The binder covers a mostly helical face of a DUF4911 domain-containing protein from Petrotogaceae, where a patch of leucines is bordered by polar and acidic side chains. It is a 73-residue minibinder that meets this surface with its third and fourth helices.

Target sequence: MEKEKLHLEYDIYIDIAKEDIHLLIYLVEAEAHIMNVRKKQENGYFKIIVPAGLVDEALTLLNSLKNSDIKVEVVSIEPHNGII

Starting binder sequence: MEKELKAFRKFKRDGSLDTMREQARALLRNPSFKPAGRIYKRAASLAEHESPSIRKKIRKILIAFFELIEAKR

Computed backbone of the complex, before any changes:
Amino acid sequence: MEKEKLHLEYDIYIDIAKEDIHLLIYLVEAEAHIMNVRKKQENGYFKIIVPAGLVDEALTLLNSLKNSDIKVEVVSIEPHNGII
Amino acid sequence: MEKELKAFRKFKRDGSLDTMREQARALLRNPSFKPAGRIYKRAASLAEHESPSIRKKIRKILIAFFELIEAKR
């Protein structure tokens, strides 16, 4: 098995206001289990840890919010390497 | 036509607290959508006490969320 191609989780880095990400967490995280949001990173982005099977769902949700009062941008997606 | 879709269309068009609660009730009656129903119910409770600007954000999140779960059906 090629471990580098089989990752259990992915890190999605997003640019979003703290108020907006907290609202999204409050409404969605506890019941939908789509994403696990971590504290704001030193580079100024929030890190979302997402199971590999839910990455498409997470991106769809985030992208659907872009056309509204919620300013969100997906900056990058990386395999999760155990760093929180 | 499912009751969940009818309630959602009213909520999407109107955006009111009443239609949000109506959508929550429709979702909670269907076991397949119970978690979504709890999200809408929680959102309605939050929206009742928030500013108009926060209510708009709540509405957008709820629309995006239901359209995501509807697309997965």
């Amino acid at each position: 098995m090629e471990k580098e191609k089989l990752h259990l989780e992915y890190d999605i880095y997003i640019d979003i206001a703290k108020e907006d990400i907290h609202l999204l967490i409050y409404l969605v995280e506890a019941e939908a289990h789509i994403m696990n949001v971590r504290k704001k990173q030193e580079n100024g982005y929030f890190k979302i840890i997402v199971p590999a099977g839910l990455v498409d769902e997470a991106l769809t949700l985030l992208n659907s919010l872009k056309n509204s009062d919620i300013k969100v941008e997906v900056v990058s997606i990386e395999p999760h390497n155990g760093i929180i | 036509m499912e009751k969940e879709l009818k309630a959602f269309r009213k909520f999407k068009r109107d955006g009111s607290l009443d239609t949000m609660r109506e959508q929550a009730r429709a979702l909670l009656r269907n076991p397949s959508f119970k978690p979504a129903g709890r999200i809408y119910k929680r959102a309605a409770s939050l929206a009742e006490h928030e500013s108009p600007s926060i209510r708009k954000k709540i509405r957008k999140i709820l629309i995006a969320f239901f359209e995501l779960i509807e697309a997965k059906r």

All structures and binding changes here are computed by a predictive model, and none is measured. At the start, binder helix 3 lies against target Tyr26 and Glu31, while helix 4 runs from target Asp20 and Leu23 across to Glu57 and Thr60. Each trial makes one edit to the parent sequence, meaning the best design so far, and only a predicted improvement is carried forward.

## Trial 1: P35F

Binder Pro35, in helix 3, only grazes target Glu31, and this edit replaces it with phenylalanine. The P35F variant is predicted to bind much more strongly, and it becomes the parent sequence.

Phe35 rests against target Met35, Glu57 and Leu61. Elsewhere, binder Ile39 gains target Val28, binder Lys57 and Ile61 reach target Ser68, and Ile61 leaves target Leu27. The large ring probably covers a hydrophobic patch that proline cannot reach.

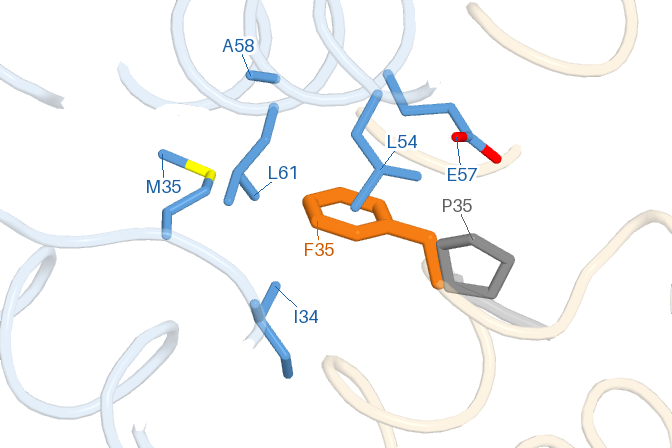
P35F, with the old binder laid onto the new pose, shows the old side chain in gray, the new one in orange and target residues including Met35, Leu54, Glu57 and Leu61 in blue. The close-ups each come from a single predicted structure, whose polar contacts are dashed; the description keeps to bonds found in a majority of the models.

## Trial 2: S32K

Ser32 sits in a binder loop, just brushing target Glu57, and here becomes lysine. Summary for S32K: a neutral change in predicted binding, so the parent sequence stays.

Lys32 finds no lasting partner. Binder Leu46 picks up target Leu27, while binder Arg42 stops leaning on target Tyr26. A positive charge near an acidic residue does not guarantee a salt bridge, perhaps least of all from a loop.

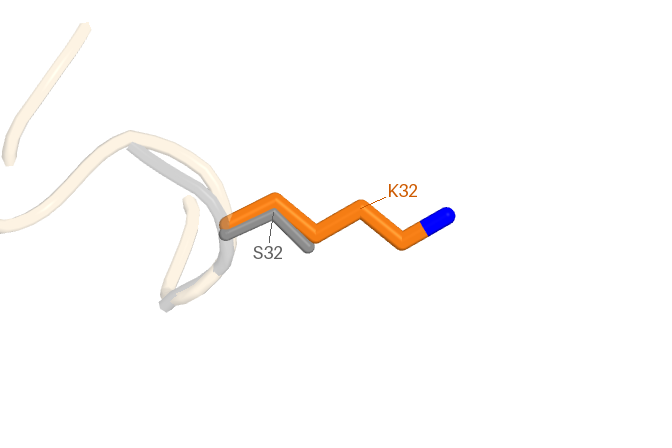
S32K on the binder, with no target residue close enough to be drawn.

## Trial 3: A64N

Binder Ala64, in helix 4, lies against target Ser64 and Asn67. With the parent sequence as the baseline, A64N raises predicted affinity for the target, and it is carried forward alongside P35F.

Asn64 keeps both contacts and adds hydrogen bonds to target Ser68 and the backbone of target Asn67. Binder Lys60 now forms a salt bridge with target Asp69, binder Phe65 meets target Ser64, and the backbone of binder Ile61 bonds to target Ser68. The packing gained on target Val28 and Ser68 in trial 1 disappears. An amide can both donate and accept hydrogen bonds, which likely suits this polar edge.

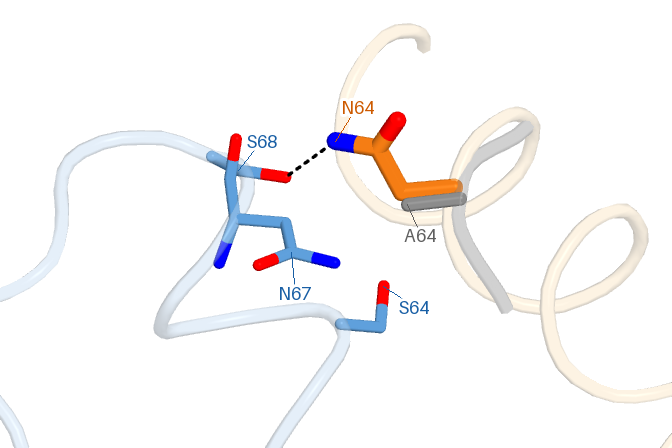
A64N beside target Ser64, Asn67 and Ser68.

## Trial 4: R42I

Binder Arg42, in helix 3, hydrogen-bonds to the backbone of target Tyr26 and lies along Tyr26, Leu27 and Ala30. When R42I puts isoleucine there, predicted binding worsens.

Ile42 touches target Leu27 and Glu31, but the hydrogen bond and the Tyr26 and Ala30 contacts are gone. The position seems to use both the length of arginine and its polar tip.

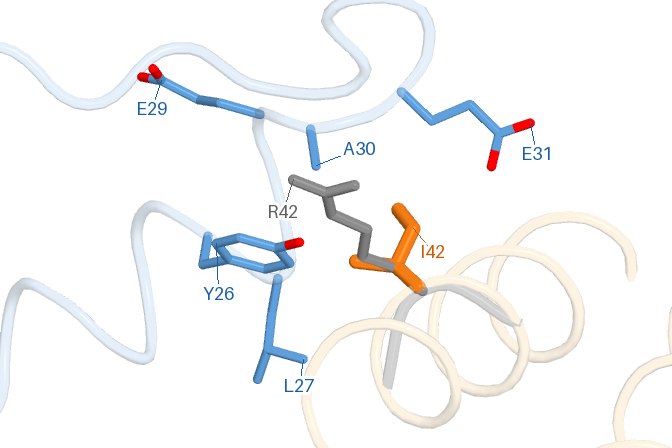
R42I with target Tyr26, Leu27, Ala30 and Glu31.

## Trial 5: A43G

This edit removes the methyl group of binder Ala43, a helix 3 residue in marginal contact with target Leu27. The A43G variant is expected to bind about as strongly as the parent sequence.

Gly43 has the same faint contact. The methyl apparently adds little to the interface, and glycine's usual cost to a helix does not show in this comparison.

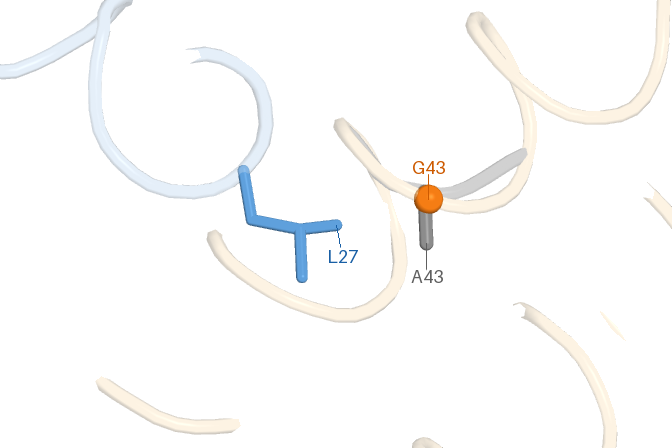
A43G next to target Leu27.

## Trial 6: L68T

Binder Leu68, in helix 4, spans target Thr60, Asn63 and Ser64, and is changed to threonine. Summary for L68T: a predicted setback.

Thr68 keeps target Thr60 and Ser64 but misses Asn63. Binder Ile61 gains target Ile70 while losing its backbone bond to target Ser68, and binder Ile39 and Asn64 lose their packing against target Leu61 and Ser64, respectively. The shorter side chain may leave the helix less well seated.

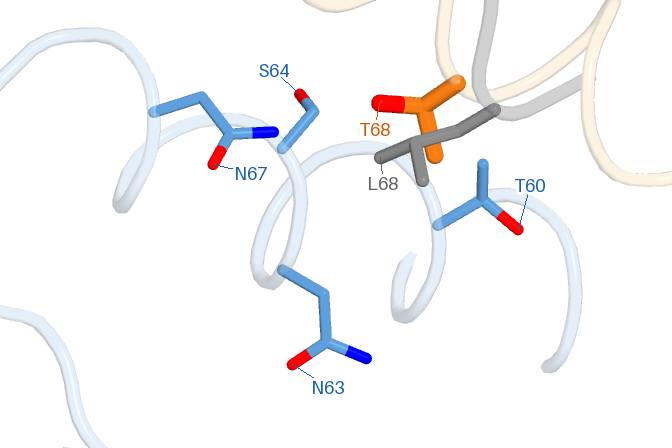
L68T among target Thr60, Asn63, Ser64 and Asn67.

## Trial 7: S45D

Binder Ser45, in helix 3, has no consistent contact with the target. With the negative charge of S45D in place, modelled binding holds.

Asp45 only skims target Tyr26, so the position probably lies too far out for the charge to matter.

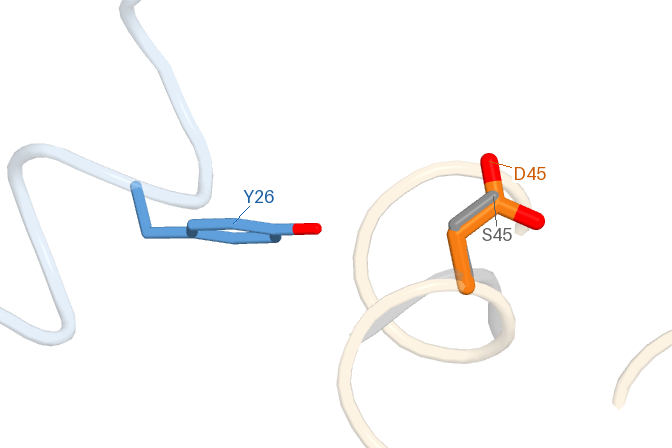
S45D near target Tyr26.

## Trial 8: L46Y

Binder Leu46, also in helix 3, rests on target Tyr26. For the aromatic replacement L46Y, predicted binding is essentially unchanged, and leucine stays.

Tyr46 keeps that contact and extends to target Leu23. The added contact brings no evident benefit, and the contacts alone do not say why.

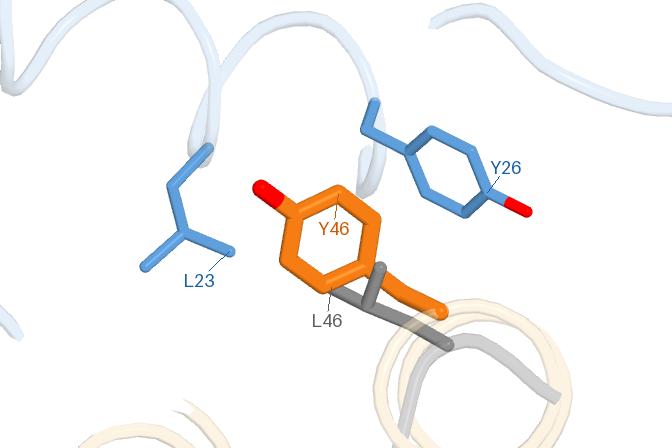
L46Y with target Leu23 and Tyr26.

## Trial 9: L68S

Binder Leu68, which covers target Thr60, Asn63 and Ser64, is now cut down to serine. The L68S variant is predicted to bind less strongly.

The serine retains only a glancing contact with target Thr60. Taken with L68T, this suggests that the position needs the reach and nonpolar bulk of leucine. Even polar target residues have carbon atoms for a hydrophobic side chain to rest on.

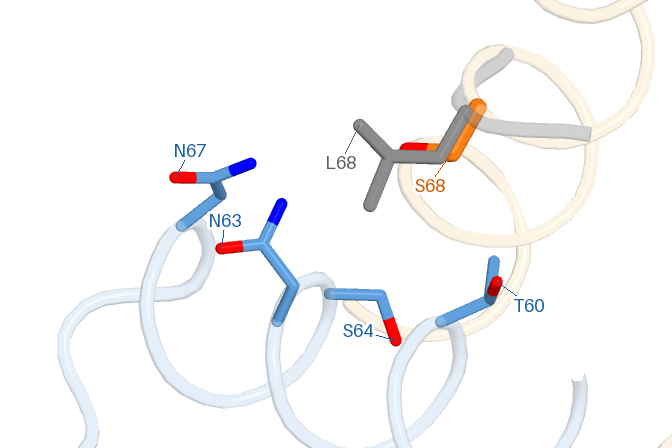
L68S facing target Thr60, Asn63, Ser64 and Asn67.

## Trial 10: N64H

Histidine replaces binder Asn64, which contacts target Ser64 and Asn67 and hydrogen-bonds to target Ser68 and the Asn67 backbone. Summary for N64H: a setback in computed binding.

His64 still sits against target Ser64 and Asn67 but makes neither hydrogen bond. Binder Lys60 loses its salt bridge, and binder Ile61 trades its backbone bond to target Ser68 for simple packing. This resembles the arrangement with alanine, so the advantage of asparagine probably lies in its hydrogen-bond geometry more than in size or polarity alone.

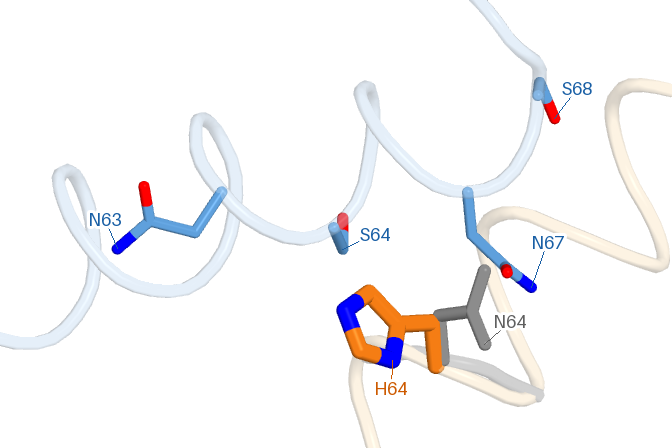
N64H beside target Asn63, Ser64, Asn67 and Ser68.

## Trial 11: K60M

Binder Lys60, in helix 4, touches target Ser68 and pairs with target Asp69. Relative to the parent sequence, K60M keeps predicted affinity at baseline.

Methionine gives up the salt bridge, stays against target Ser68 and bonds to it through its own backbone. Salt bridges at the edge of an interface often contribute little because water competes for both charges, which may be the case here.

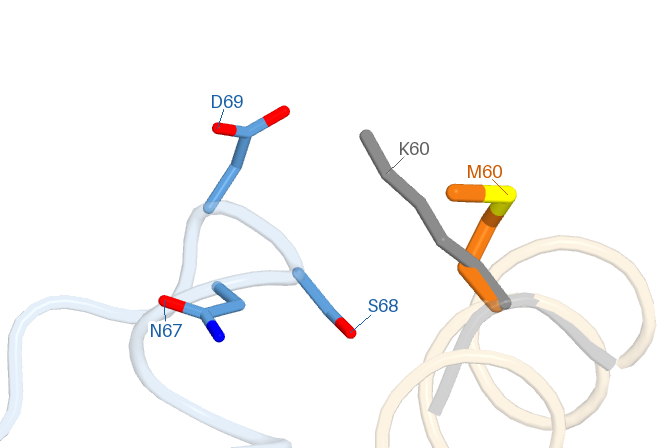
K60M with target Asn67, Ser68 and Asp69.

## Trial 12: F35M

In the parent sequence, binder Phe35 nestles among target Met35, Leu54, Glu57 and Leu61. When F35M swaps the ring for a flexible chain, predicted binding worsens.

The binder's methionine keeps target Met35 and Glu57 but loses both leucines. Since proline also does worse here, the broad aromatic ring is likely what fills this patch.

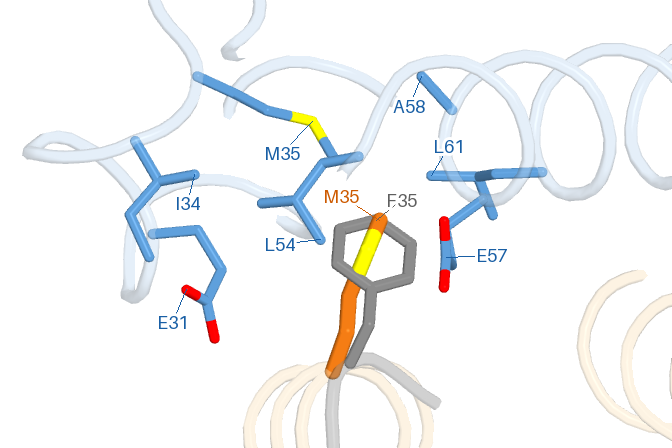
F35M surrounded by target residues including Met35, Leu54, Glu57 and Leu61.

## Trial 13: I39V

Binder Ile39, in helix 3, bridges target Leu27 and Leu61, and valine shortens it by one carbon. The I39V variant is predicted to bind about as strongly.

Val39 holds on to target Leu61, while both it and binder Arg42 lose target Leu27. Those Leu27 contacts appear dispensable, at least for so small a change.

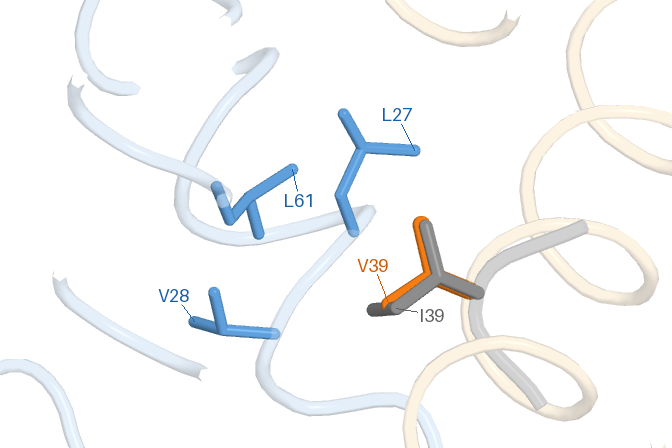
I39V near target Leu27, Val28 and Leu61.

## Trial 14: I61T

Binder Ile61, in helix 4, presses on target Leu65, and its backbone hydrogen-bonds to target Ser64 and Ser68. Summary for I61T: a large predicted setback.

Thr61 touches target Ser64 and Leu65, keeps the backbone bond to Ser68 and even adds a side-chain bond to it. However, the backbone bond to target Ser64 goes, and binder Phe35 loses target Leu61. A new hydrogen bond apparently cannot make up for lost hydrophobic bulk beside the target's leucines.

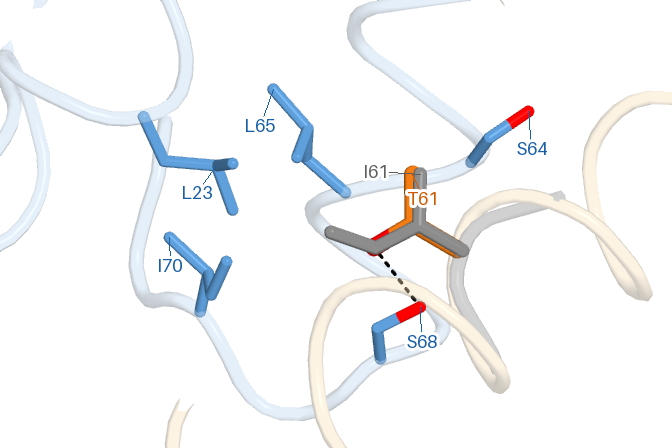
I61T among target Leu23, Ser64, Leu65, Ser68 and Ile70.

## Trial 15: K72R

Binder Lys72, near the end of helix 4, hydrogen-bonds to target Thr60. Against the parent sequence, K72R leaves expected affinity where it is.

Arg72 bonds to the same threonine, so either long, positively charged donor seems to serve.

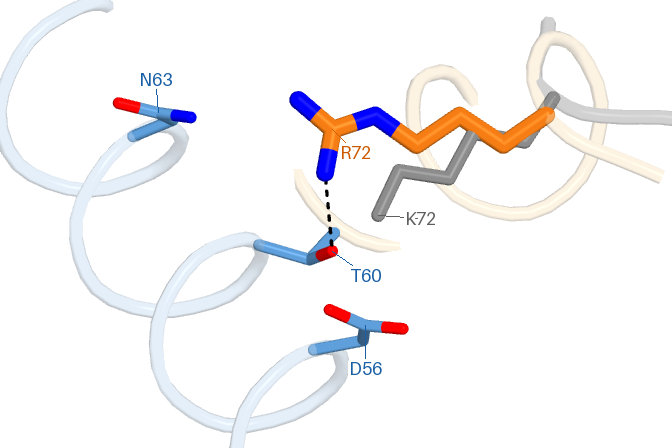
K72R with target Asp56, Thr60 and Asn63.

## Trial 16: F65L

Binder Phe65, in helix 4, lies over target Thr60, Leu61 and Ser64, with a backbone hydrogen bond to that serine. In the case of F65L, modelled binding holds.

The leucine keeps the backbone bond but packs only against target Thr60, and binder Arg42 loses target Ala30. The contacts do not explain why these losses are tolerated, but this ring seems to matter less than that of binder Phe35.

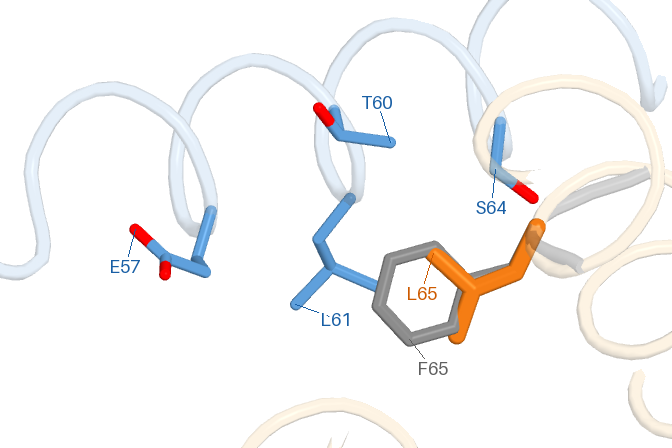
F65L over target Glu57, Thr60, Leu61 and Ser64.

## Trial 17: I61A

Alanine now replaces binder Ile61, the residue that sits on target Leu65 and bonds through its backbone to target Ser64 and Ser68. The I61A variant is predicted to bind far less strongly.

Ala61 hardly reaches any of the three. Binder Lys57 gains a salt bridge with target Asp20 and binder Ile58 meets target Leu23, but binder Phe35 and Arg42 lose target Leu61 and Leu27, respectively. Both smaller residues tried at position 61 disturb Phe35, which suggests that isoleucine helps position both helices.

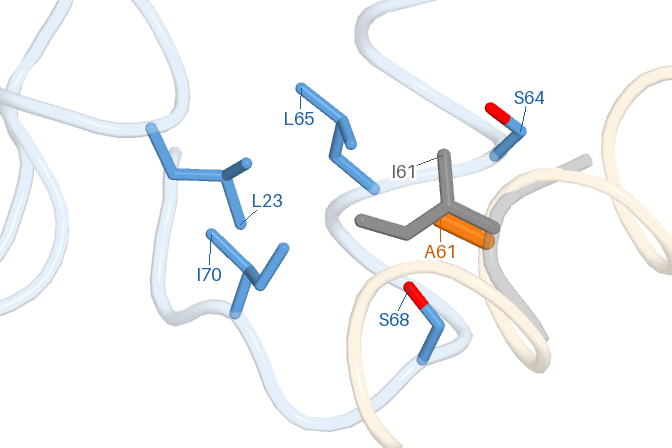
I61A facing target Leu23, Ser64, Leu65, Ser68 and Ile70.

## Trial 18: I69F

Binder Ile69, in helix 4, makes only light contact with target Thr60 and is enlarged to phenylalanine. Summary for I69F: a setback for predicted affinity.

Phe69 lies against target Glu57 and Thr60, so it touches more of the target, and the contacts do not account for the result. One possibility is that the ring shields the glutamate from water without offering it a polar partner.

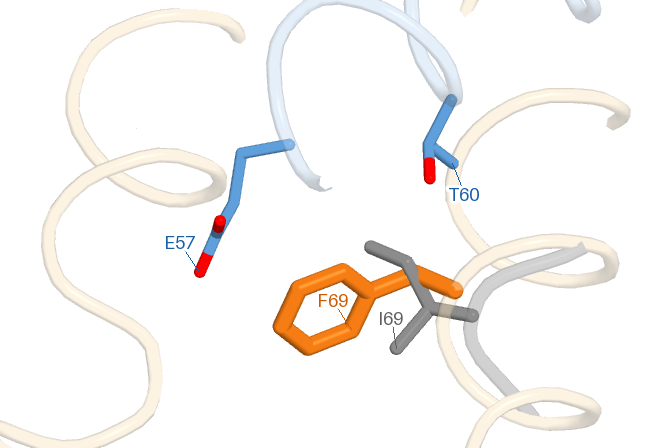
I69F next to target Glu57 and Thr60.

## Trial 19: K60Q

Glutamine takes the place of binder Lys60, which leans on target Ser68 and forms a salt bridge with target Asp69. With the parent sequence as the baseline, K60Q keeps computed affinity level, so lysine remains.

Gln60 contacts target Ser68 and makes a backbone hydrogen bond to it, while binder Lys57 gains a bond to that serine's backbone. As with methionine, the charge seems unnecessary, though the new bonds may be compensating for it.

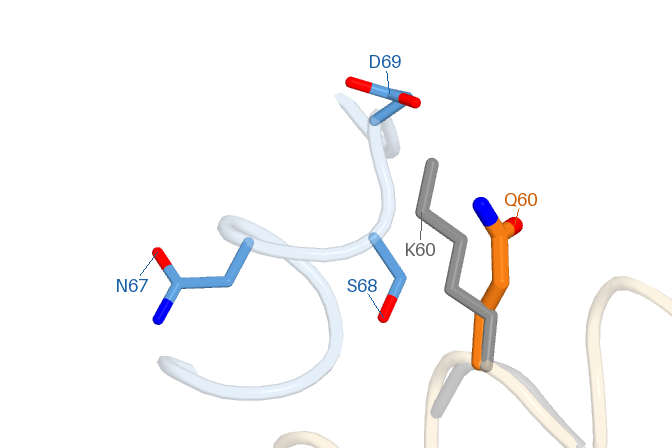
K60Q beside target Asn67, Ser68 and Asp69.

## The best design and what the target wants

The best design of the series is the starting sequence with P35F and A64N. It is predicted to bind much more strongly than the start, and its interface is modelled with confidence.

Final binder sequence: MEKELKAFRKFKRDGSLDTMREQARALLRNPSFKFAGRIYKRAASLAEHESPSIRKKIRKILINFFELIEAKR

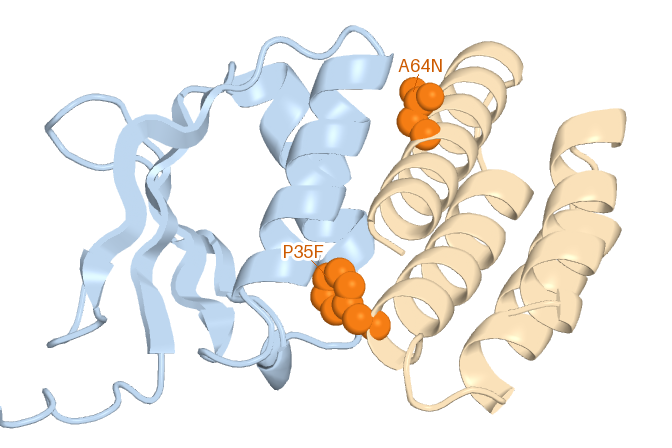
The whole final complex, with the target in pale blue, the binder in pale orange and the side chains changed by P35F and A64N as orange spheres.

The predictions favor a binder with two hydrophobic anchors: an aromatic ring at position 35, against target Met35, Leu54 and Leu61, and a bulky aliphatic residue such as isoleucine at 61, against target Leu65. Around these, they favor asparagine at binder position 64 for hydrogen bonds to target Asn67 and Ser68, arginine at 42 to reach the backbone of target Tyr26, and leucine at 68 to span target Thr60, Asn63 and Ser64.

Binder positions 32, 39, 43, 45, 46, 60, 65 and 72 tolerate the replacements tried, with no predicted gain. The changes to avoid, by the same predictions, are small or polar side chains at 61 and 68, loss of the ring at 35, replacements that give up the hydrogen bonds at 42 or 64, and a phenylalanine at 69.